Design review of an antibody Fv against a bacterial protein-tyrosine-phosphatase

A loop arginine stood out in this site on the target, a bacterial protein-tyrosine-phosphatase, because both chains of the starting Fv met it. Around it lay a valine-proline-threonine stretch and several other charged side chains. All structures and binding outcomes here were computed, and none came from an assay.

Target sequence: MNAKSMRILFLCTRNSCRSIMAEAITNHYSNGRYLSFSAGSVPTGKVHPKALKTLANHDIKPNAPRSKSWNEFKSESIDLVITVCDQVARESCPIFLGHPKILHWSIPDPAKVKGSEMQINNGFEEVFSQLKQRIEKELLS

Starting design: VH: QITLKESGPTLVKPTQTLTLTCTVSGFSLTDYDFHWIRQPPGKALEWLGVIYVDGTKSYNAAFMSRLTITKDNSKNQVVLTMNNMDPVDTATYYCARSGDYYVYFEYWGQGTLVTVSS VL: DIQMTQSPSSLSASVGDRVTITCKASQDIDDYLAWYQQKPGKAPKLLIYDADDRATGVPDRFSGSGYGTDFTFTISSLQPEDIATYFCQQQSAQNGTFGQGTKLEIK

Predicted structure:
């Protein structure tokens, strides 16, 4: 019987790529130690298809992924907030219940990669790898 | 095919409440966030607020004490209510929707000029 | 709030000229900037999003560039139908603030 999961909120401006992948990776590998969510300060309302494809390439199935406002979490008890893009770290985020510790991971935006389809797909794979490595080292060790 | 249309009064007296309705077609309000923006004559556009797909809202802090945005998904309508109108609130009021994969306003109503005077 | 300072406030140019308009943000907004065209009595029209991407159906004479705080909008060869006010908007924060606009006239 596991103890109550630690609640993590991953933040990125658009909540379409990096924070979506971070949420899914953490939930997939944590074995119930963490329950993670994601949100954006200015959400697109749409998850990027290549973020979902990249997760699928690694056999990770996100649970109902959605690009959504961080205001949805104002009433939630959050233990840890992790900002995954530099822009959102510069913004004043809402006060969350639980007075969470705030960490910052500077992750490049895979949606900004230009070039061939292969170059773009490789950009998403690199971001996935960076996120997985951070999660393993800082959350799962 | 996507259309947005503002409707409501064009003249409001000071202290009165403004109610504007945006009627949409060509998409579902269950799939898109929806915004109100205004433009005082000869001045810059001002973002007023958003109602998200799930019905939660975010307002510009300068207006939040007197501003309410609601929607009725079945009627394809988004409603702006702004209390205690003042002559400085005279502006063209727009409803707007973002594009599919970016947050910038791709679709706008034609706008409605609301004049606040006694 | 993030302040957007647009320059110049007005501009006169001839058909065929290269036109350049700038926006400066009061803080780093990455590339979260759009450019709009607004003709008198009309709603704004989105031209450029994310600093340098053209919206659907926008002619390739319109372009944008920039990252961080300094942004440029260019019309490579001005056409008579380009008479309008042009303005930027940041969407780095939910309160997406707009520049005051640049009124473009044809000589």

Numbering runs sequentially along each chain and follows no antibody scheme. Each variant was made from the parent, meaning the best design up to that point.

1. With light-chain D28P + S92V, the binder was predicted to fall far short of the parent. In CDR-L1, D28 had formed a salt bridge with target R90, while S92 in CDR-L3 had hydrogen-bonded to target Q87. Neither new side chain could make those bonds, a plausible cause, although no reliable pose emerged.

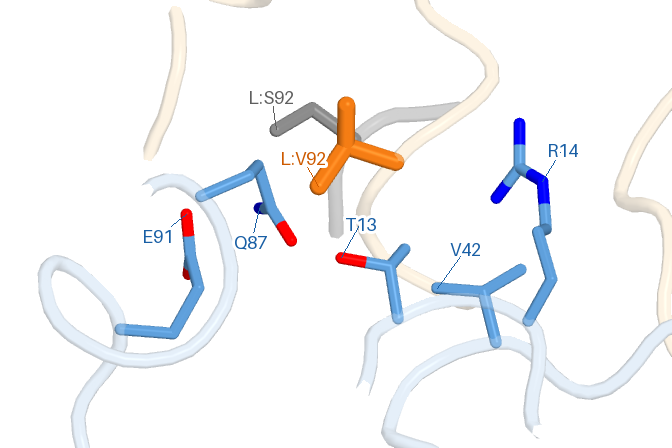
Light-chain S92V laid onto the parent's pose near target Q87 and E91, with the old side chain gray, the new one orange and target residues blue. Throughout, dashed lines are the polar contacts of just the one model drawn; a bond that most other predictions lack is treated as absent in the text.

2. Heavy-chain D54N + light-chain S92Y greatly weakened predicted binding. The first change removed a CDR-H2 charge lying unfavorably close to target E72, and the second put a large ring where serine had bonded to target Q87. Crowding may have outweighed any charge relief, but the variant could not be placed with confidence.

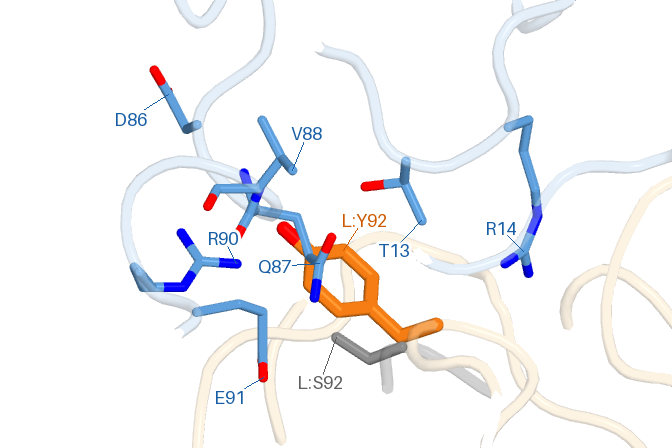
Light-chain S92Y laid onto the parent's pose, near target Q87, R90 and E91.

3. Given light-chain D28L + D31R, the binder was expected to engage the target far less readily. These CDR-L1 aspartates had paired with target R90 and K112, respectively. The new pose was uncertain, but losing both salt bridges and bringing arginine toward a lysine probably spoiled the charge match.

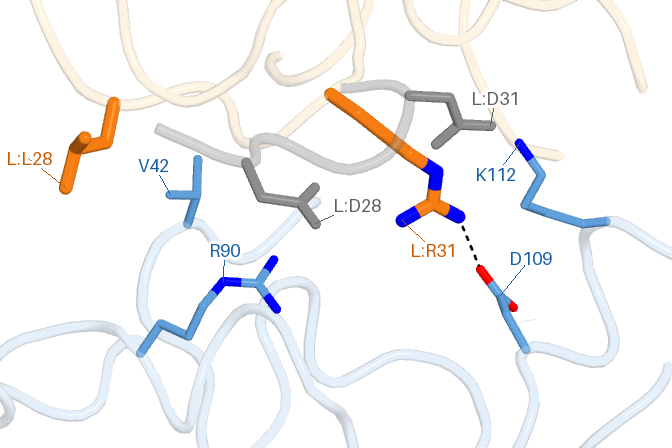
Light-chain D28L + D31R with target R90, D109 and K112.

4. Heavy-chain D33K + light-chain D30E was modelled as a much worse binder. D33 in CDR-H1 had only grazed target P43, while D30 in CDR-L1 had formed a salt bridge with target R90. Without a dependable pose, the effects of reversing one charge and extending the other could not be separated.

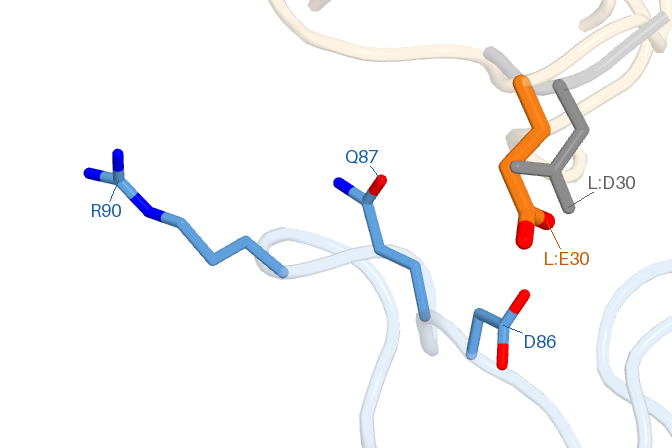
Light-chain D30E with target D86, Q87 and R90.

5. The model suggested that light-chain D52R + Q94F severely hindered recognition. D52 in CDR-L2 had brushed target K114, and Q94 in CDR-L3 had rested against target V42. The arginine may have repelled the lysine, or the ring may have fitted poorly, but the geometry remained unresolved.

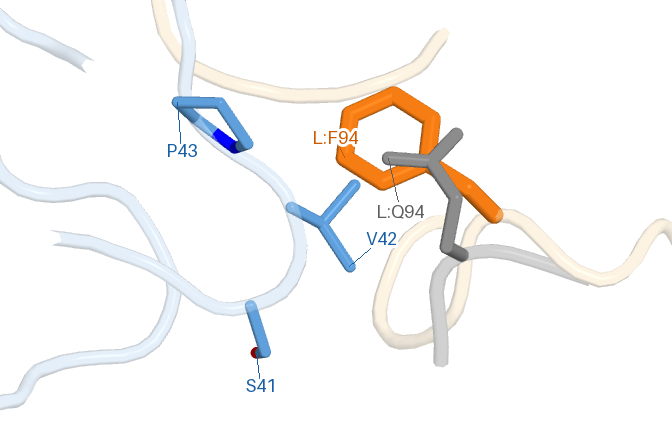
Light-chain Q94F laid onto the parent's pose, near target S41, V42 and P43.

6. With heavy-chain Y104F + light-chain I29M, the binder was predicted to underperform the parent. Phenylalanine lacked the hydroxyl of Y104 in CDR-H3, and the hydrogen bond to target R14 disappeared, while M29 in CDR-L1 scarcely reached target Q87. Light-chain Q91 and S92 also lost their bonds to those target residues. New contacts, including a salt bridge from light-chain D50 to target R14, apparently did not compensate.

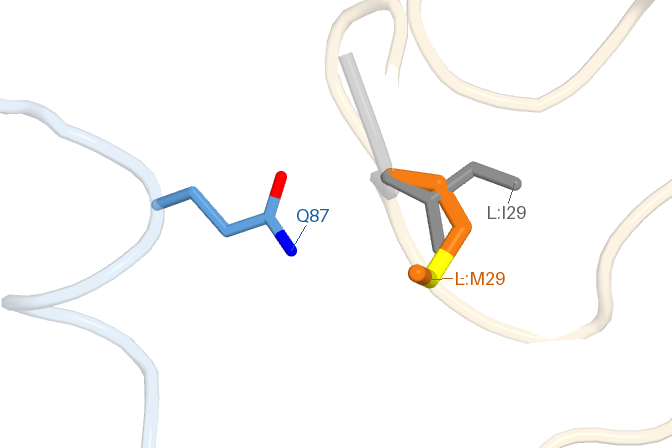
Light-chain I29M with target Q87.

7. Heavy-chain Y52R + K57H, both in CDR-H2, sharply reduced computed binding. Y52 had lain against target P43 and S69, whereas K57 had made only glancing contact with target N71. Aromatic rings pack well against proline, so losing the tyrosine seemed the likelier cause, though no trustworthy pose confirmed it.

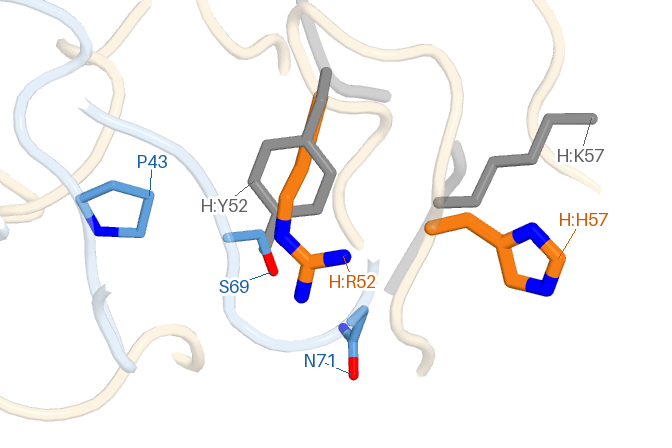
Heavy-chain Y52R + K57H laid onto the parent's pose, near target P43, S69 and N71.

8. Carrying heavy-chain Y32R + light-chain D28N, the variant was expected to bind about as before, and the parent was kept. In CDR-H1, arginine exchanged the tyrosine's packing against target K46 for a hydrogen bond to the backbone of target T44, while bringing a like charge near that lysine. Light-chain N28 lost the salt bridge to target R90 but stayed against it and bonded to it through its own backbone. Gains and losses may have cancelled.

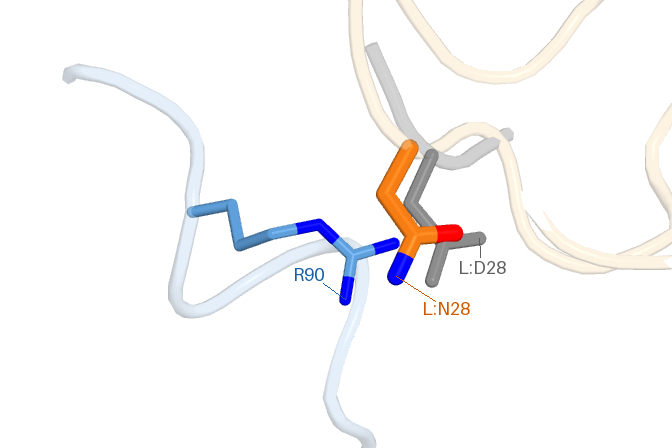
Light-chain D28N with target R90.

9. Heavy-chain D54S + light-chain D28W came out as a far poorer binder in the prediction, with no settled pose. Serine removed the acid near target E72, and tryptophan replaced the acid paired with target R90. Since the previous variant had tolerated losing that salt bridge, the indole's bulk was a reasonable suspect.

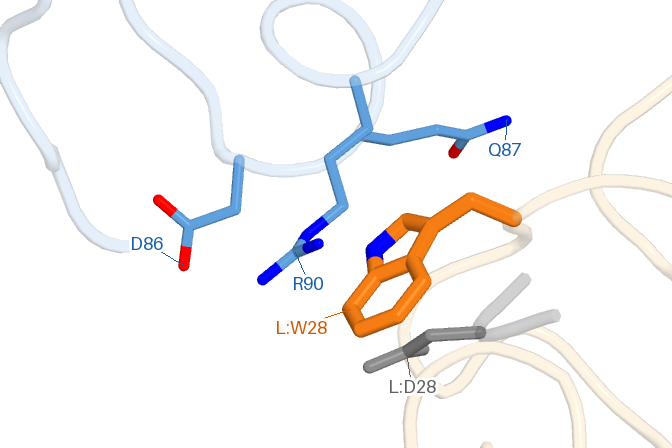
Light-chain D28W with target D86, Q87 and R90.

10. The model suggested that heavy-chain K57T + light-chain A93T enhanced recognition, and this variant became the parent. T57 in CDR-H2 only skimmed target N71, as the lysine had. T93 in CDR-L3 kept a faint contact with target V42 and added another with target E91. These small differences did not explain the gain.

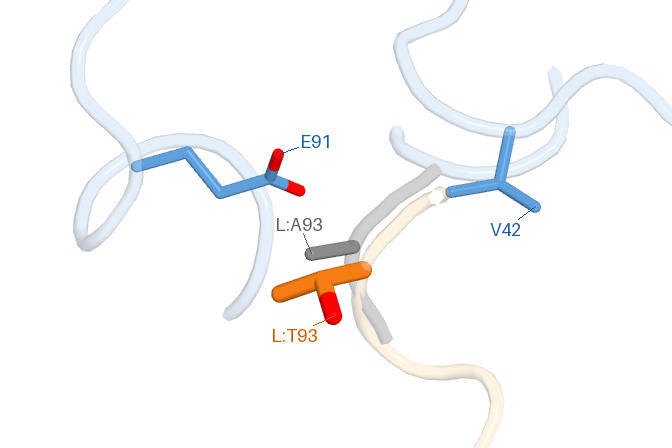
Light-chain A93T with target V42 and E91.

11. With heavy-chain V103Y + Y104D in CDR-H3, the binder was predicted to trail the new parent. Y103 kept the valine's contacts with target R14, V42 and T44 and added P43. D104, despite its complementary charge, lost the tyrosine's hydrogen bond to target R14 and found no steady partner. That loss may have contributed, along with light-chain Q91 leaving target V42.

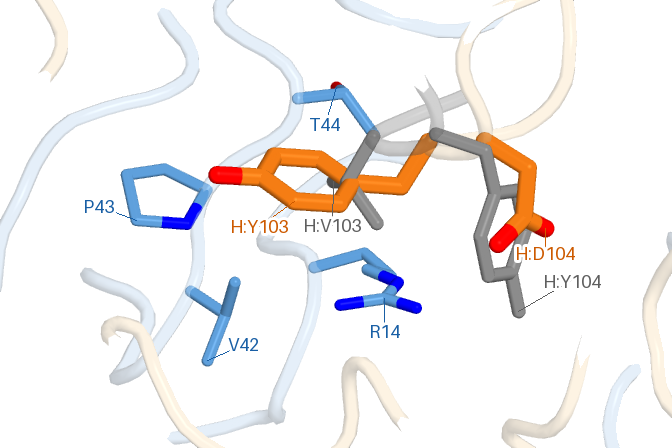
Heavy-chain V103Y + Y104D with target R14, V42, P43 and T44.

12. Heavy-chain V103Y + light-chain Q94V greatly lowered modelled binding. Both original residues had packed against target V42. Here Y103 retained only target R14 and T44, and the shorter V94 hardly reached target S41 and V42. Looser packing around target V42 from both chains was a plausible explanation.

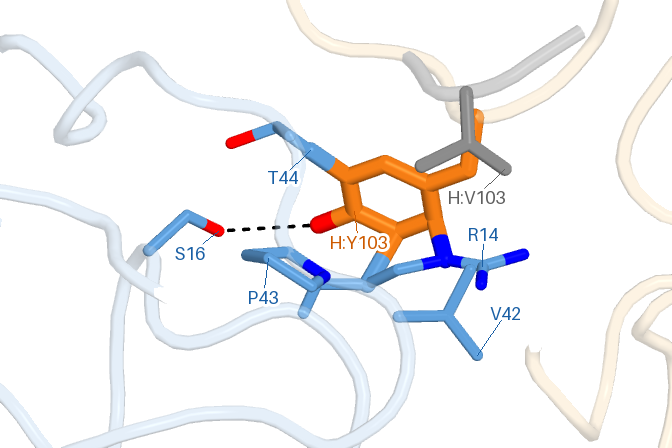
Heavy-chain V103Y with target R14, V42 and T44.

13. Given heavy-chain D33F + D54S, the variant was expected to bind far more readily, and it became the parent. F33 packed against target P43 and G45, where aspartate had merely grazed the proline. S54 replaced a like-charge encounter with a hydrogen bond to target E72. Nearby, heavy-chain T56 settled against target N71 and E72, and the heavy-chain T57 backbone bonded to that asparagine, although some packing was lost elsewhere. Both changes looked chemically helpful, but neither was tested alone.

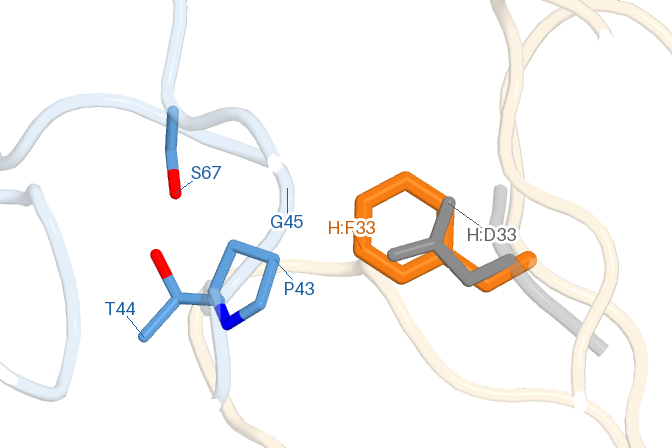
Heavy-chain D33F with target P43, T44, G45 and S67.

14. Heavy-chain G99Q + light-chain S92N was computed to be a much weaker binder and yielded no convincing pose. The backbone of G99 in CDR-H3 had bonded to target K46, and S92 to target Q87. Larger side chains may have disturbed either bond, particularly if the loop needed glycine's flexibility.

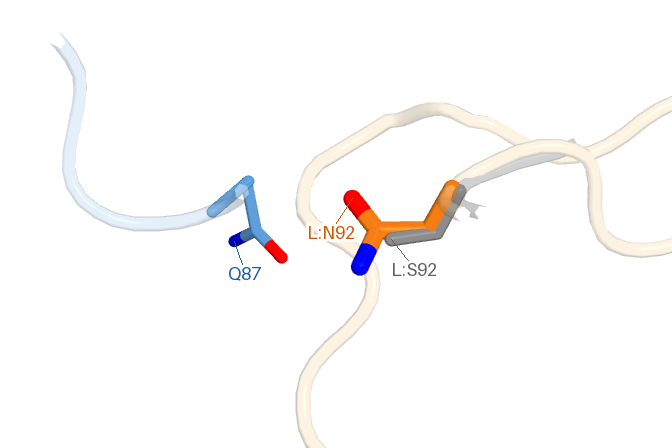
Light-chain S92N laid onto the parent's pose, near target Q87.

15. The model suggested that heavy-chain T56V + G99A hindered recognition. Valine, similar in shape to threonine, preserved the CDR-H2 packing against target N71 and E72, though heavy-chain S58 lost its bond to the asparagine. A99 lost the bond to target K46, and heavy-chain Y101 lost its backbone pairing with target T44. Even a methyl group may have been enough to unsettle CDR-H3.

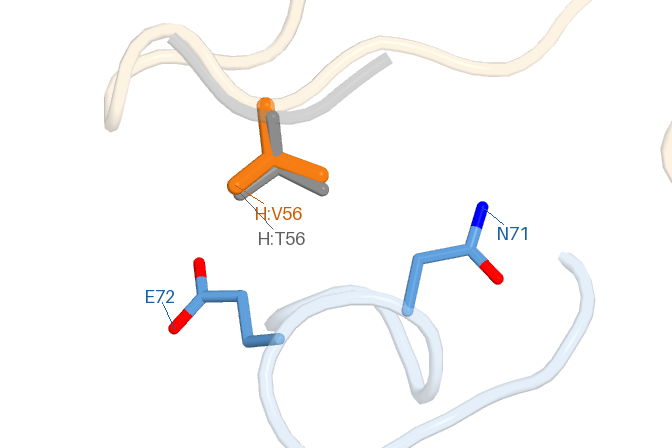
Heavy-chain T56V with target N71 and E72.

16. With heavy-chain T56K + D100S, the binder was predicted to lag far behind the parent. Lysine gave up the packing against target N71 and E72 without forming a salt bridge. In CDR-H3, S100 lost the aspartate's backbone pairing with target T44 and only brushed target K46. Hydrogen bonds from heavy-chain S54, G99 and Y101 also vanished, suggesting that both loops had been disturbed.

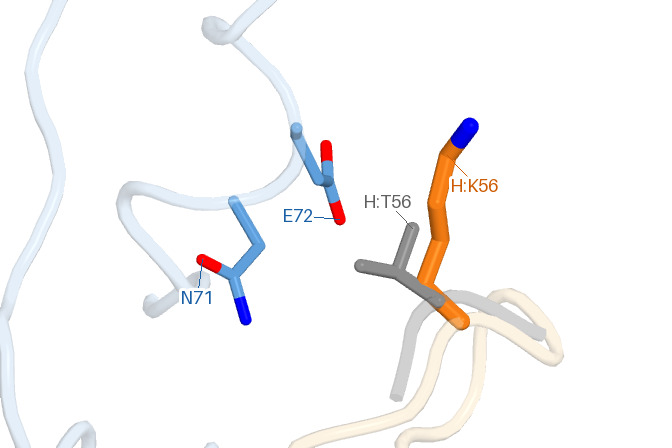
Heavy-chain T56K with target N71 and E72.

17. Heavy-chain F33E + V103P weakened predicted binding. Glutamate only skimmed target P43, T44 and G45, the stretch where the ring had packed, while proline kept target R14 and V42 but lost T44. Backbone bonds from heavy-chain G99 and Y101 also disappeared, consistent with proline reshaping CDR-H3.

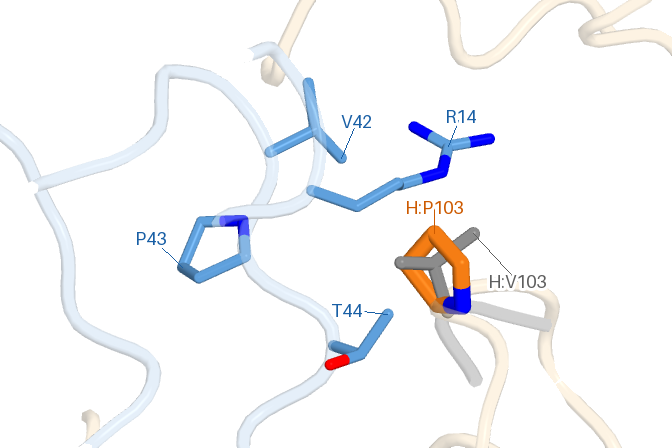
Heavy-chain V103P with target R14, V42, P43 and T44.

The best design was variant 13, which carried heavy-chain D33F + D54S + K57T and light-chain A93T. It was predicted to bind far better than the starting design, with a confidently modelled interface.

Final design: VH: QITLKESGPTLVKPTQTLTLTCTVSGFSLTDYFFHWIRQPPGKALEWLGVIYVSGTTSYNAAFMSRLTITKDNSKNQVVLTMNNMDPVDTATYYCARSGDYYVYFEYWGQGTLVTVSS VL: DIQMTQSPSSLSASVGDRVTITCKASQDIDDYLAWYQQKPGKAPKLLIYDADDRATGVPDRFSGSGYGTDFTFTISSLQPEDIATYFCQQQSTQNGTFGQGTKLEIK

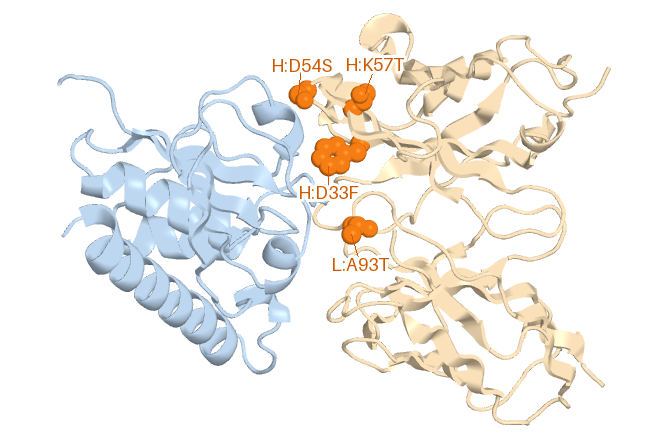
The final complex, with the target pale blue, the binder pale orange and side chains that differ from the start shown as orange spheres.

On the heavy chain, the predictions favored aromatic F33 and Y52 against target P43, and compact V103 against target R14, V42 and T44. They also favored small, neutral, polar residues at positions 54 and 56 to 58, facing target N71 and E72. Heavy-chain G99, D100 and Y101 supplied backbone bonds to target T44 and K46 and appeared best left intact. Both variants that replaced heavy-chain Y104 fared worse, although its bond to target R14 was absent from the final interface.

On the light chain, the predictions favored keeping aspartates 28, 30 and 31 near target R90 and K112, with asparagine apparently tolerated at 28. Light-chain Y32 and Q91 held target R14, while small S92 bonded to target Q87, T93 met target E91 and Q94 covered target V42. Because changes always came in pairs, individual preferences remained inferences. On that evidence, the predictions argued against enlarging light-chain S92 or heavy-chain G99, adding light-chain arginines near the target's lysines, or placing charged side chains at heavy-chain positions 33, 52 and 56.